# Designing a minibinder for an AraC family regulator

The target is an AraC family transcriptional regulator from Bacillaceae.

Target sequence: MTEHFAENLTIQQAANEVNFSPTYFSRIFKKETGHSFISYLTFVRIQKAVWLLRHTDQTIEKIAFEQGFNTPNYFSTIFKKVVGLSPSEYRATKEIIFI

Starting binder sequence: SPEIAARRAFFKQFFLPGQTDSQAVKKQIIENLKKLGEKFPSLREQVAIAVKPYKIEVKLRKIVSKALGGNEEKVRGFFRMLRQ

Predicted structure:
């Protein structure tokens, strides 16, 4: 639990919105999209983290916890995989990369 | 510099603020990202990763719409909940 964000609550909420069980929702999600729901949430959370790094002064640790990651180290690893830069590298290059 | 321009174009497509329900907009973002990977080989891995959430959402919207009887307000609410 400490290595992941709070995906169980979001899975339950998503399944409830479409009147599916969480087990059925997870299965049909994977079947139809080819990806796990957790994998999808990870991308969505990283997208929001990019915005927060650009538009706020929040610490990397606070952003990681707000996006549901249990540790800043795991967040930074996933962020770099998706973005190509660590969170601190991304923030430091604002005038070179950002509009 | 061409590398800086490539990174700016990538971040513009993938990391734009805001949410959209539009399948047409999501498909356009996918196409724009694929074109960037073709133009800038150094971005191919990041592009492949970046298109995944949009491809997923295109397919997911069909599932959600069918489950909610085509109620567009409820479908939009579902995606807003996921992006909070």
């Amino acid at each position: 639990m400490t290595e992941h964000f709070a995906e169980n609550l979001t899975i339950q909420q998503a399944a409830n919105e479409v009147n599916f069980s969480p087990t059925y929702f997870s299965r049909i999600f994977k079947k139809e999209t080819g990806h796990s729901f957790i994998s999808y949430l990870t991308f969505v959370r990283i997208q929001k983290a990019v915005w927060l790094l650009r538009h706020t002064d929040q610490t990397i640790e606070k952003i990681a916890f707000e996006q549901g990651f249990n540790t800043p180290n795991y967040f930074s690893t996933i962020f770099k995989k998706v973005v190509g830069l660590s969170p601190s590298e991304y923030r430091a290059t604002k005038e070179i990369i950002f509009i | 510099s061409p590398e800086i321009a490539a990174r700016r174009a990538f971040f513009k497509q993938f990391f734009l603020p805001g949410q959209t329900d539009s399948q047409a907009v999501k498909k356009q973002i996918i196409e724009n990202l694929k074109k960037l990977g073709e133009k800038f080989p150094s971005l191919r891995e990041q592009v492949a990763i970046a298109v995944k959430p949009y491809k997923i959402e295109v397919k997911l919207r069909k599932i959600v719409s069918k489950a909610l009887g085509g109620n567009e307000e409820k479908v939009r609410g579902f995606f807003r909940m996921l992006r909070q």

Every structure and every change in binding described here is a computer prediction, not a laboratory measurement.

## F14M

Binder F14, in helix 1, rests against target Q47 and V82, and its backbone hydrogen-bonds to Q47. Is the F14M variant predicted to bind more strongly or more weakly than the starting design?

Neither: the two are about on par, so the starting design remains the current lead. Methionine keeps both interactions with Q47 but loses V82. A flexible, nonpolar chain seems an adequate substitute for the ring.

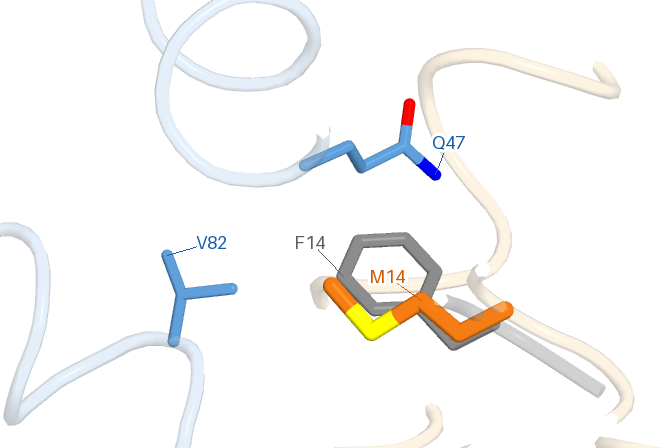
F14M with target Q47 and V82, showing the old side chain in gray, the new one in orange and target residues in blue. Here and below, any dashes link polar atoms that lie close in one sampled model; some don't hold up in repeat predictions, and the text doesn't count them.

## P53F

In helix 3, binder P53 lies against target Y40 and F43. Is the P53F version a better binder than the current lead?

Yes, it is predicted to be better, and it becomes the current lead. Phenylalanine keeps both aromatic neighbors and reaches target V44 and Q47, while binder L60 gains contact with Y40. The large ring probably covers this hydrophobic surface more fully. Removing a proline may also steady the helix, and this one mutation cannot separate the two effects.

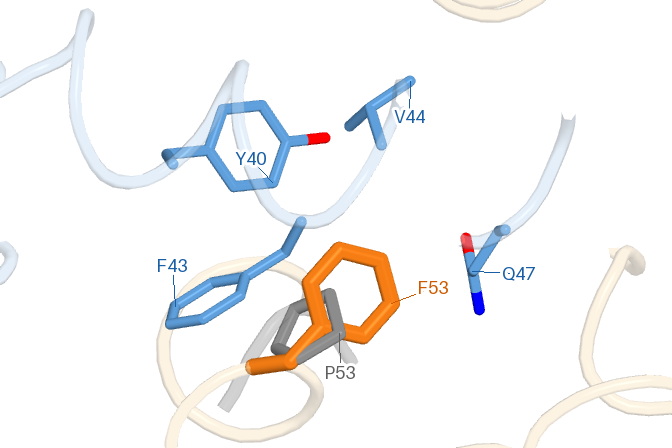
P53F with target Y40, F43, V44 and Q47.

## P17L

Binder P17, in helix 1, has no consistent contact with the target. Does P17L leave binding intact?

Yes, and predicted binding improves, so the current lead now carries P53F+P17L. The leucine itself only grazes target Q47, but other contacts shift. Binder R8 now packs against target I96, binder F10 against target V83, and binder F11 against target L85. Binder F14 loses its backbone hydrogen bond to Q47, binder F15 also leaves Q47, and binder K52 leaves target F43.

The benefit is probably indirect. Leucine can donate the backbone hydrogen bond that proline cannot, which may let helix 1 settle differently on the target.

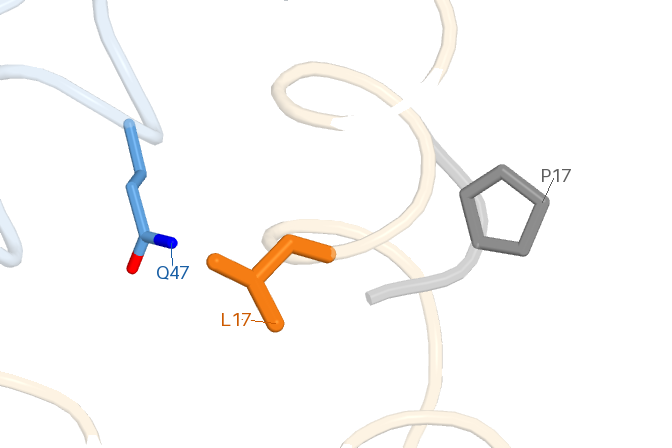
P17L near target Q47, with the old binder laid onto the new pose.

## Q19S

Binder Q19, also in helix 1, only brushes target W51. True or false: Q19S weakens predicted binding.

False; it hardly shifts, and the current lead stays. Serine makes the same glancing contact with W51, suggesting that the length of this polar side chain matters little.

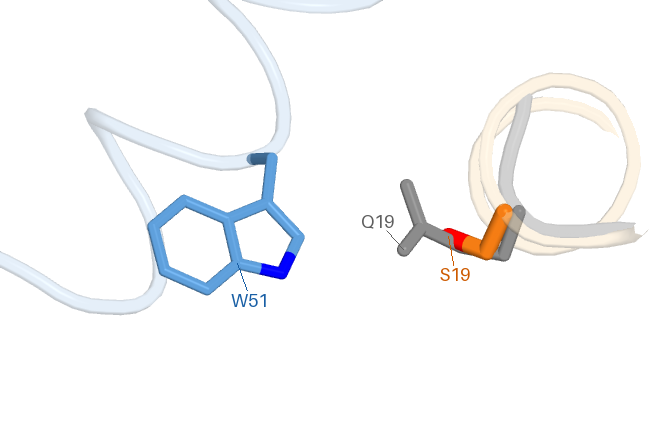
Q19S with target W51.

## K12E

In the current lead, binder K12 in helix 1 has no lasting target contact. Does reversing its charge with K12E give a stronger or a weaker binder?

Neither, by prediction, and the mutation is not kept. Glutamate does form a salt bridge with target R54. Such a pair can add little when exposed, since both charges already interact well with water, and that may be the case here.

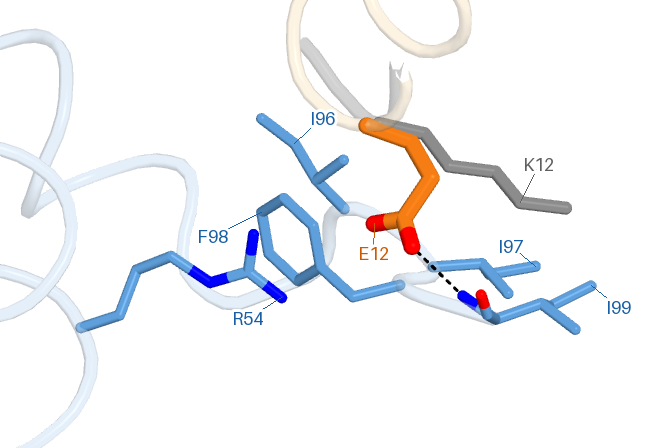
K12E with target R54, I96, I97, F98 and I99.

## E57A

Binder E57, in helix 3, both packs against target Y40 and hydrogen-bonds to it. Would the E57A version bind better than the current lead?

No, they are predicted to be on par, so E57 stays. Alanine still touches Y40 but cannot make the hydrogen bond. That bond appears dispensable, perhaps because water can satisfy the tyrosine hydroxyl instead.

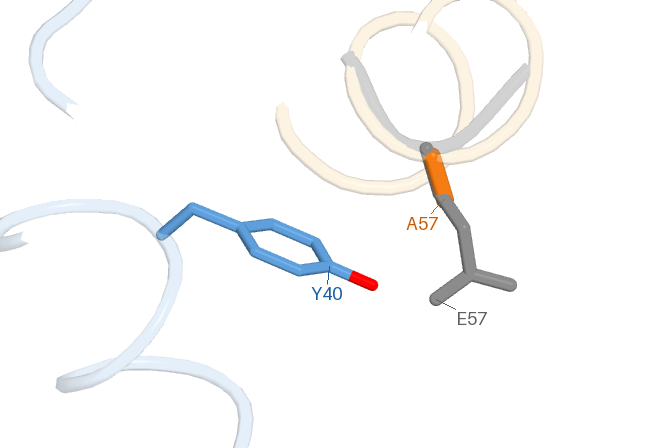
E57A with target Y40.

## F11L

Binder F11, in helix 1, sits against target V83, L85 and Y90. Does binding survive F11L?

Yes, the prediction is essentially unchanged, and the current lead keeps F11. Leucine holds on to L85 and Y90 and trades V83 for target I97. This largely nonpolar patch seems to accept either an aromatic or an aliphatic side chain.

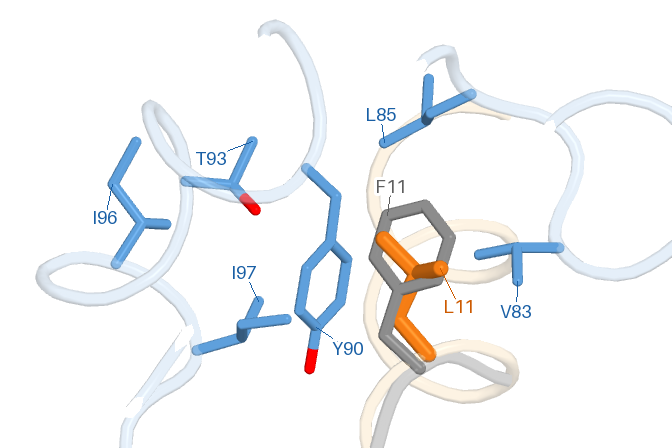
F11L with target V83, L85, Y90 and I97.

## A67K

Late in helix 3, binder A67 touches target V18 and F20. True or false: A67K makes the binder weaker.

False; predicted binding barely moves, and the mutation is set aside. Lysine touches the same residues. Its hydrocarbon stem can probably lie against them while the charged tip reaches water, as would suit the rim of an interface.

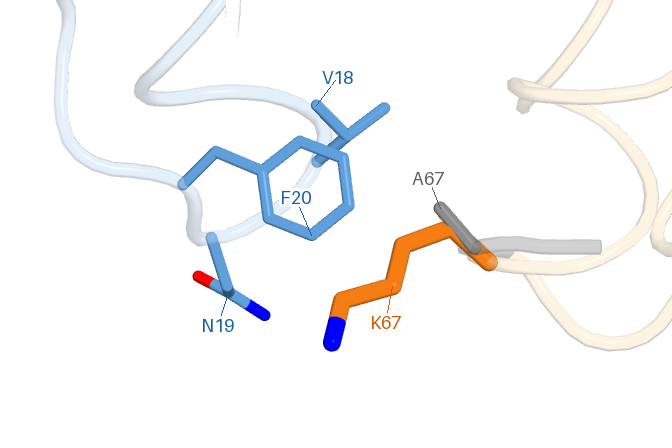
A67K with target V18, N19 and F20.

## R83W

Binder R83, in helix 4, makes only faint contact with target V44, R45 and K48. Is the R83W variant stronger or weaker than the current lead?

Its predicted binding is about the same, so R83 stays. Tryptophan packs against target V44 and Q47, while binder R8 loses target I96. The gain and loss might offset each other, but the contacts do not establish that. A larger hydrophobic side chain does not guarantee an improvement.

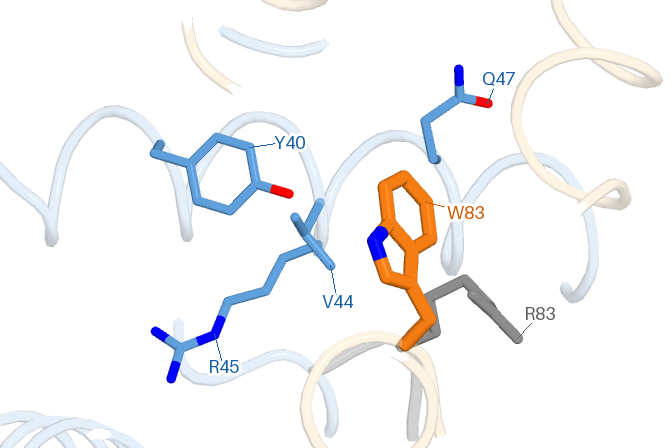
R83W with target Y40, V44, R45 and Q47.

## F15E

In the current lead, binder F15 in helix 1 rests on target W51 and H55. Is the F15E version the better binder?

No, the two are predicted to be level, and F15 is retained. Glutamate gives up W51, packs against target V50 and hydrogen-bonds to H55. The polar interaction may make up for the lost aromatic packing, so this site seems open to quite different chemistries.

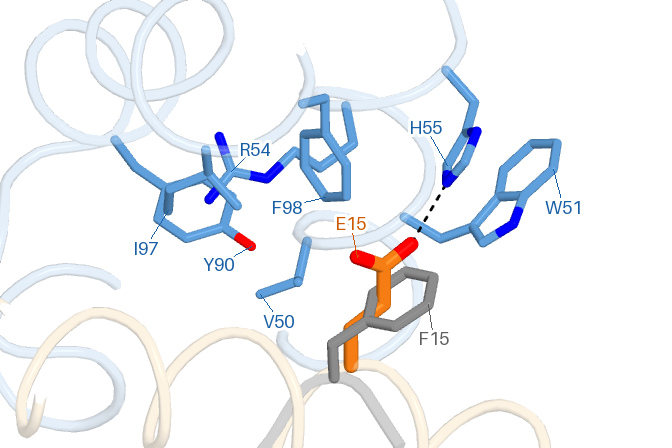
F15E with target V50, W51, R54 and H55.

## Q46G

Binder Q46, in helix 3, hydrogen-bonds to the backbone of target K81 and packs against target V83 and G84. Does Q46G leave binding intact?

No, it impairs predicted binding, and the current lead keeps Q46. Glycine loses all these interactions and merely grazes target V82. Glutamine probably anchors helix 3 here, since its amide is well suited to pairing with an exposed backbone group. Glycine also tends to loosen helices, so the hydrogen bond alone cannot be credited with the difference.

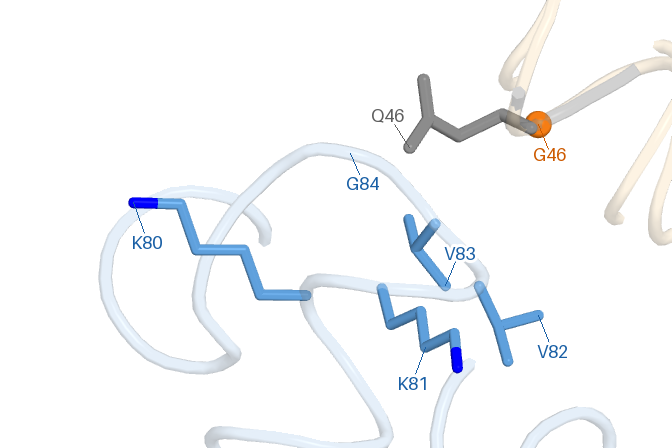
Q46G with target K81, V82, V83 and G84.

## K52L

Binder K52, in helix 3, lies against target H35. True or false: K52L is expected to weaken binding.

False; little changes in the prediction, and K52 stays. Leucine keeps the H35 contact, which suggests that lysine contributes through its carbon chain more than its charge.

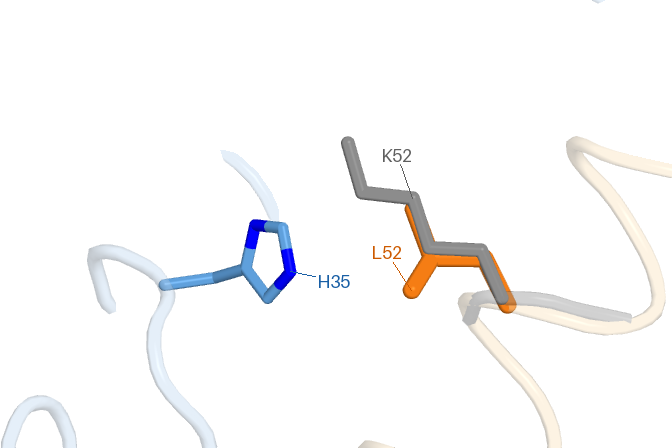
K52L with target H35.

## K59L

Two turns further along helix 3, binder K59 touches target T33. Does K59L strengthen or weaken binding?

Neither: the variant is predicted to match the current lead and is not adopted. Leucine touches T33 and finds no new partner, so its extra hydrophobicity probably has little surface to cover.

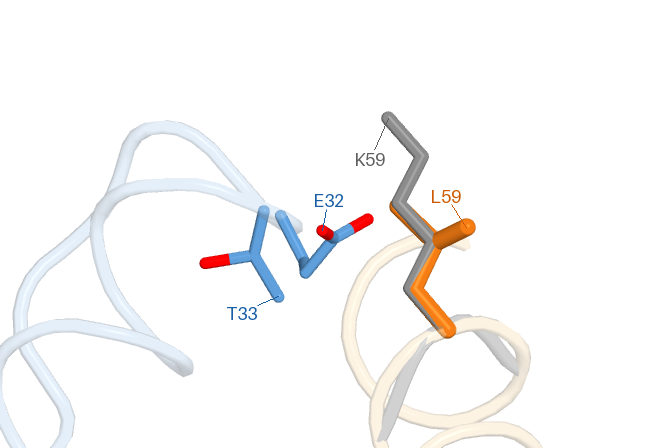
K59L with target E32 and T33.

## K12P

Back in helix 1, binder K12 still has no steady partner in the current lead. Is the K12P version a better binder?

No, their predicted binding is comparable, and K12 remains. The proline and binder F15 both pack against target F98. Meanwhile binder R8, F10 and F14 lose target I96, V83 and V50, respectively. Proline may nudge the helix into another arrangement that serves about as well. Although replacing prolines helps at 17 and 53, introducing one here carries no evident cost.

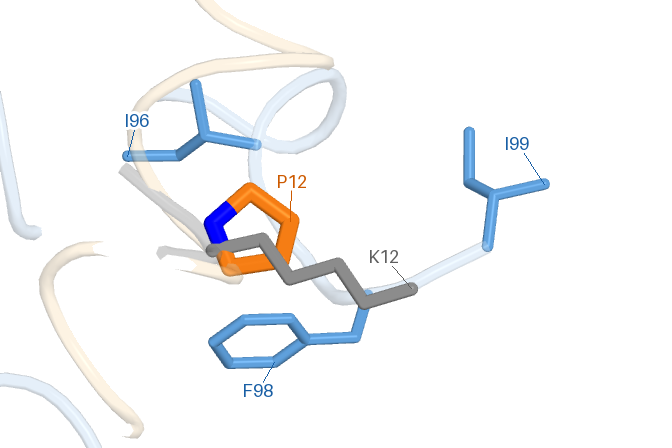
K12P with target I96, F98 and I99.

## L82I

Binder L82, in helix 4, packs against target F37, and its backbone hydrogen-bonds to target R45. Is binding preserved with L82I?

Yes, predicted binding is virtually untouched, and the current lead stands. Isoleucine keeps F37 and adds target L41 and V44, but the hydrogen bond disappears, as does the contact between binder R8 and target I96. Both isomers seem to suit this hydrophobic surface.

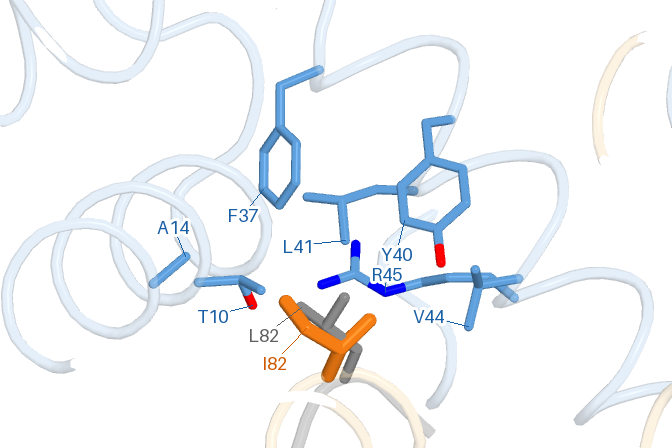
L82I with target F37, L41, V44 and R45.

## K12S

Binder K12, in helix 1, has a long, charged side chain with no regular hold on the target. True or false: shortening it with K12S weakens binding.

False; predicted binding stays much the same, and the mutation is not kept. Serine skims target E95 and I97, binder F11 gains E95, and binder R8 loses target I96. With lysine, glutamate, proline and serine all performing alike, position 12 appears to have little influence.

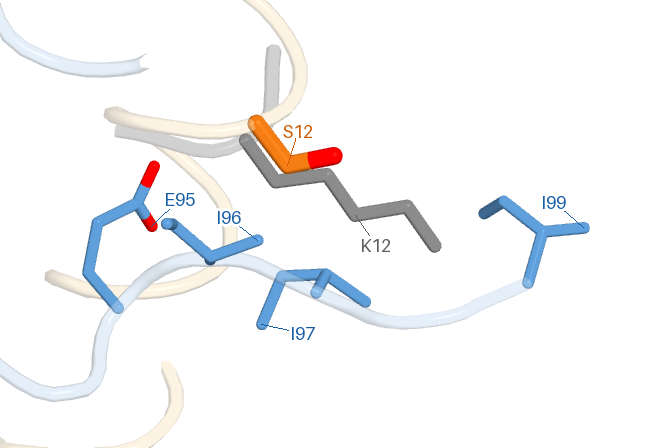
K12S with target E95, I96, I97 and I99.

## What does this target want from a binder?

The best design overall carries P53F+P17L. It is predicted to bind far better than the starting design, and its interface is modelled with confidence.

Final binder sequence: SPEIAARRAFFKQFFLLGQTDSQAVKKQIIENLKKLGEKFPSLREQVAIAVKFYKIEVKLRKIVSKALGGNEEKVRGFFRMLRQ

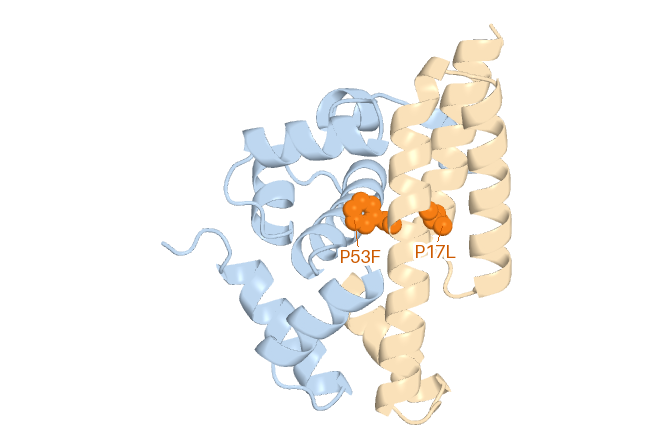
The whole final complex, with the target in pale blue, the binder in pale orange and the side chains changed by P53F+P17L as orange spheres.

The predictions favor a broad, mostly hydrophobic interface. In binder helix 3, they favor a large aromatic at 53, which in the final design lies against target S39, Y40 and F43. They also favor glutamine over glycine at 46, where it reaches the backbone of target K81. Binder I49, I56 and L60 cover target F43, V82, F29 and Y40, while binder V64, L68 and F78 gather around target V18. These six positions are not varied, so the case for nonpolar side chains there rests on modelled contacts alone.

In helix 1, the predictions favor leucine over proline at 17, probably for its effect on the backbone. Nonpolar side chains suit binder positions 11 and 14, facing target L85 and Y90 and target V50 and V82, respectively, and the same holds for binder position 82 in helix 4, against target F37. None of these three appears to need one exact shape. Binder positions 12, 15, 19, 52, 57, 59, 67 and 83 tolerate the substitutions tried, without a predicted gain.

The predictions argue against stripping the side chain from position 46, restoring proline at 17 or 53, and counting on an extra salt bridge or hydrophobic contact at the margins to strengthen binding.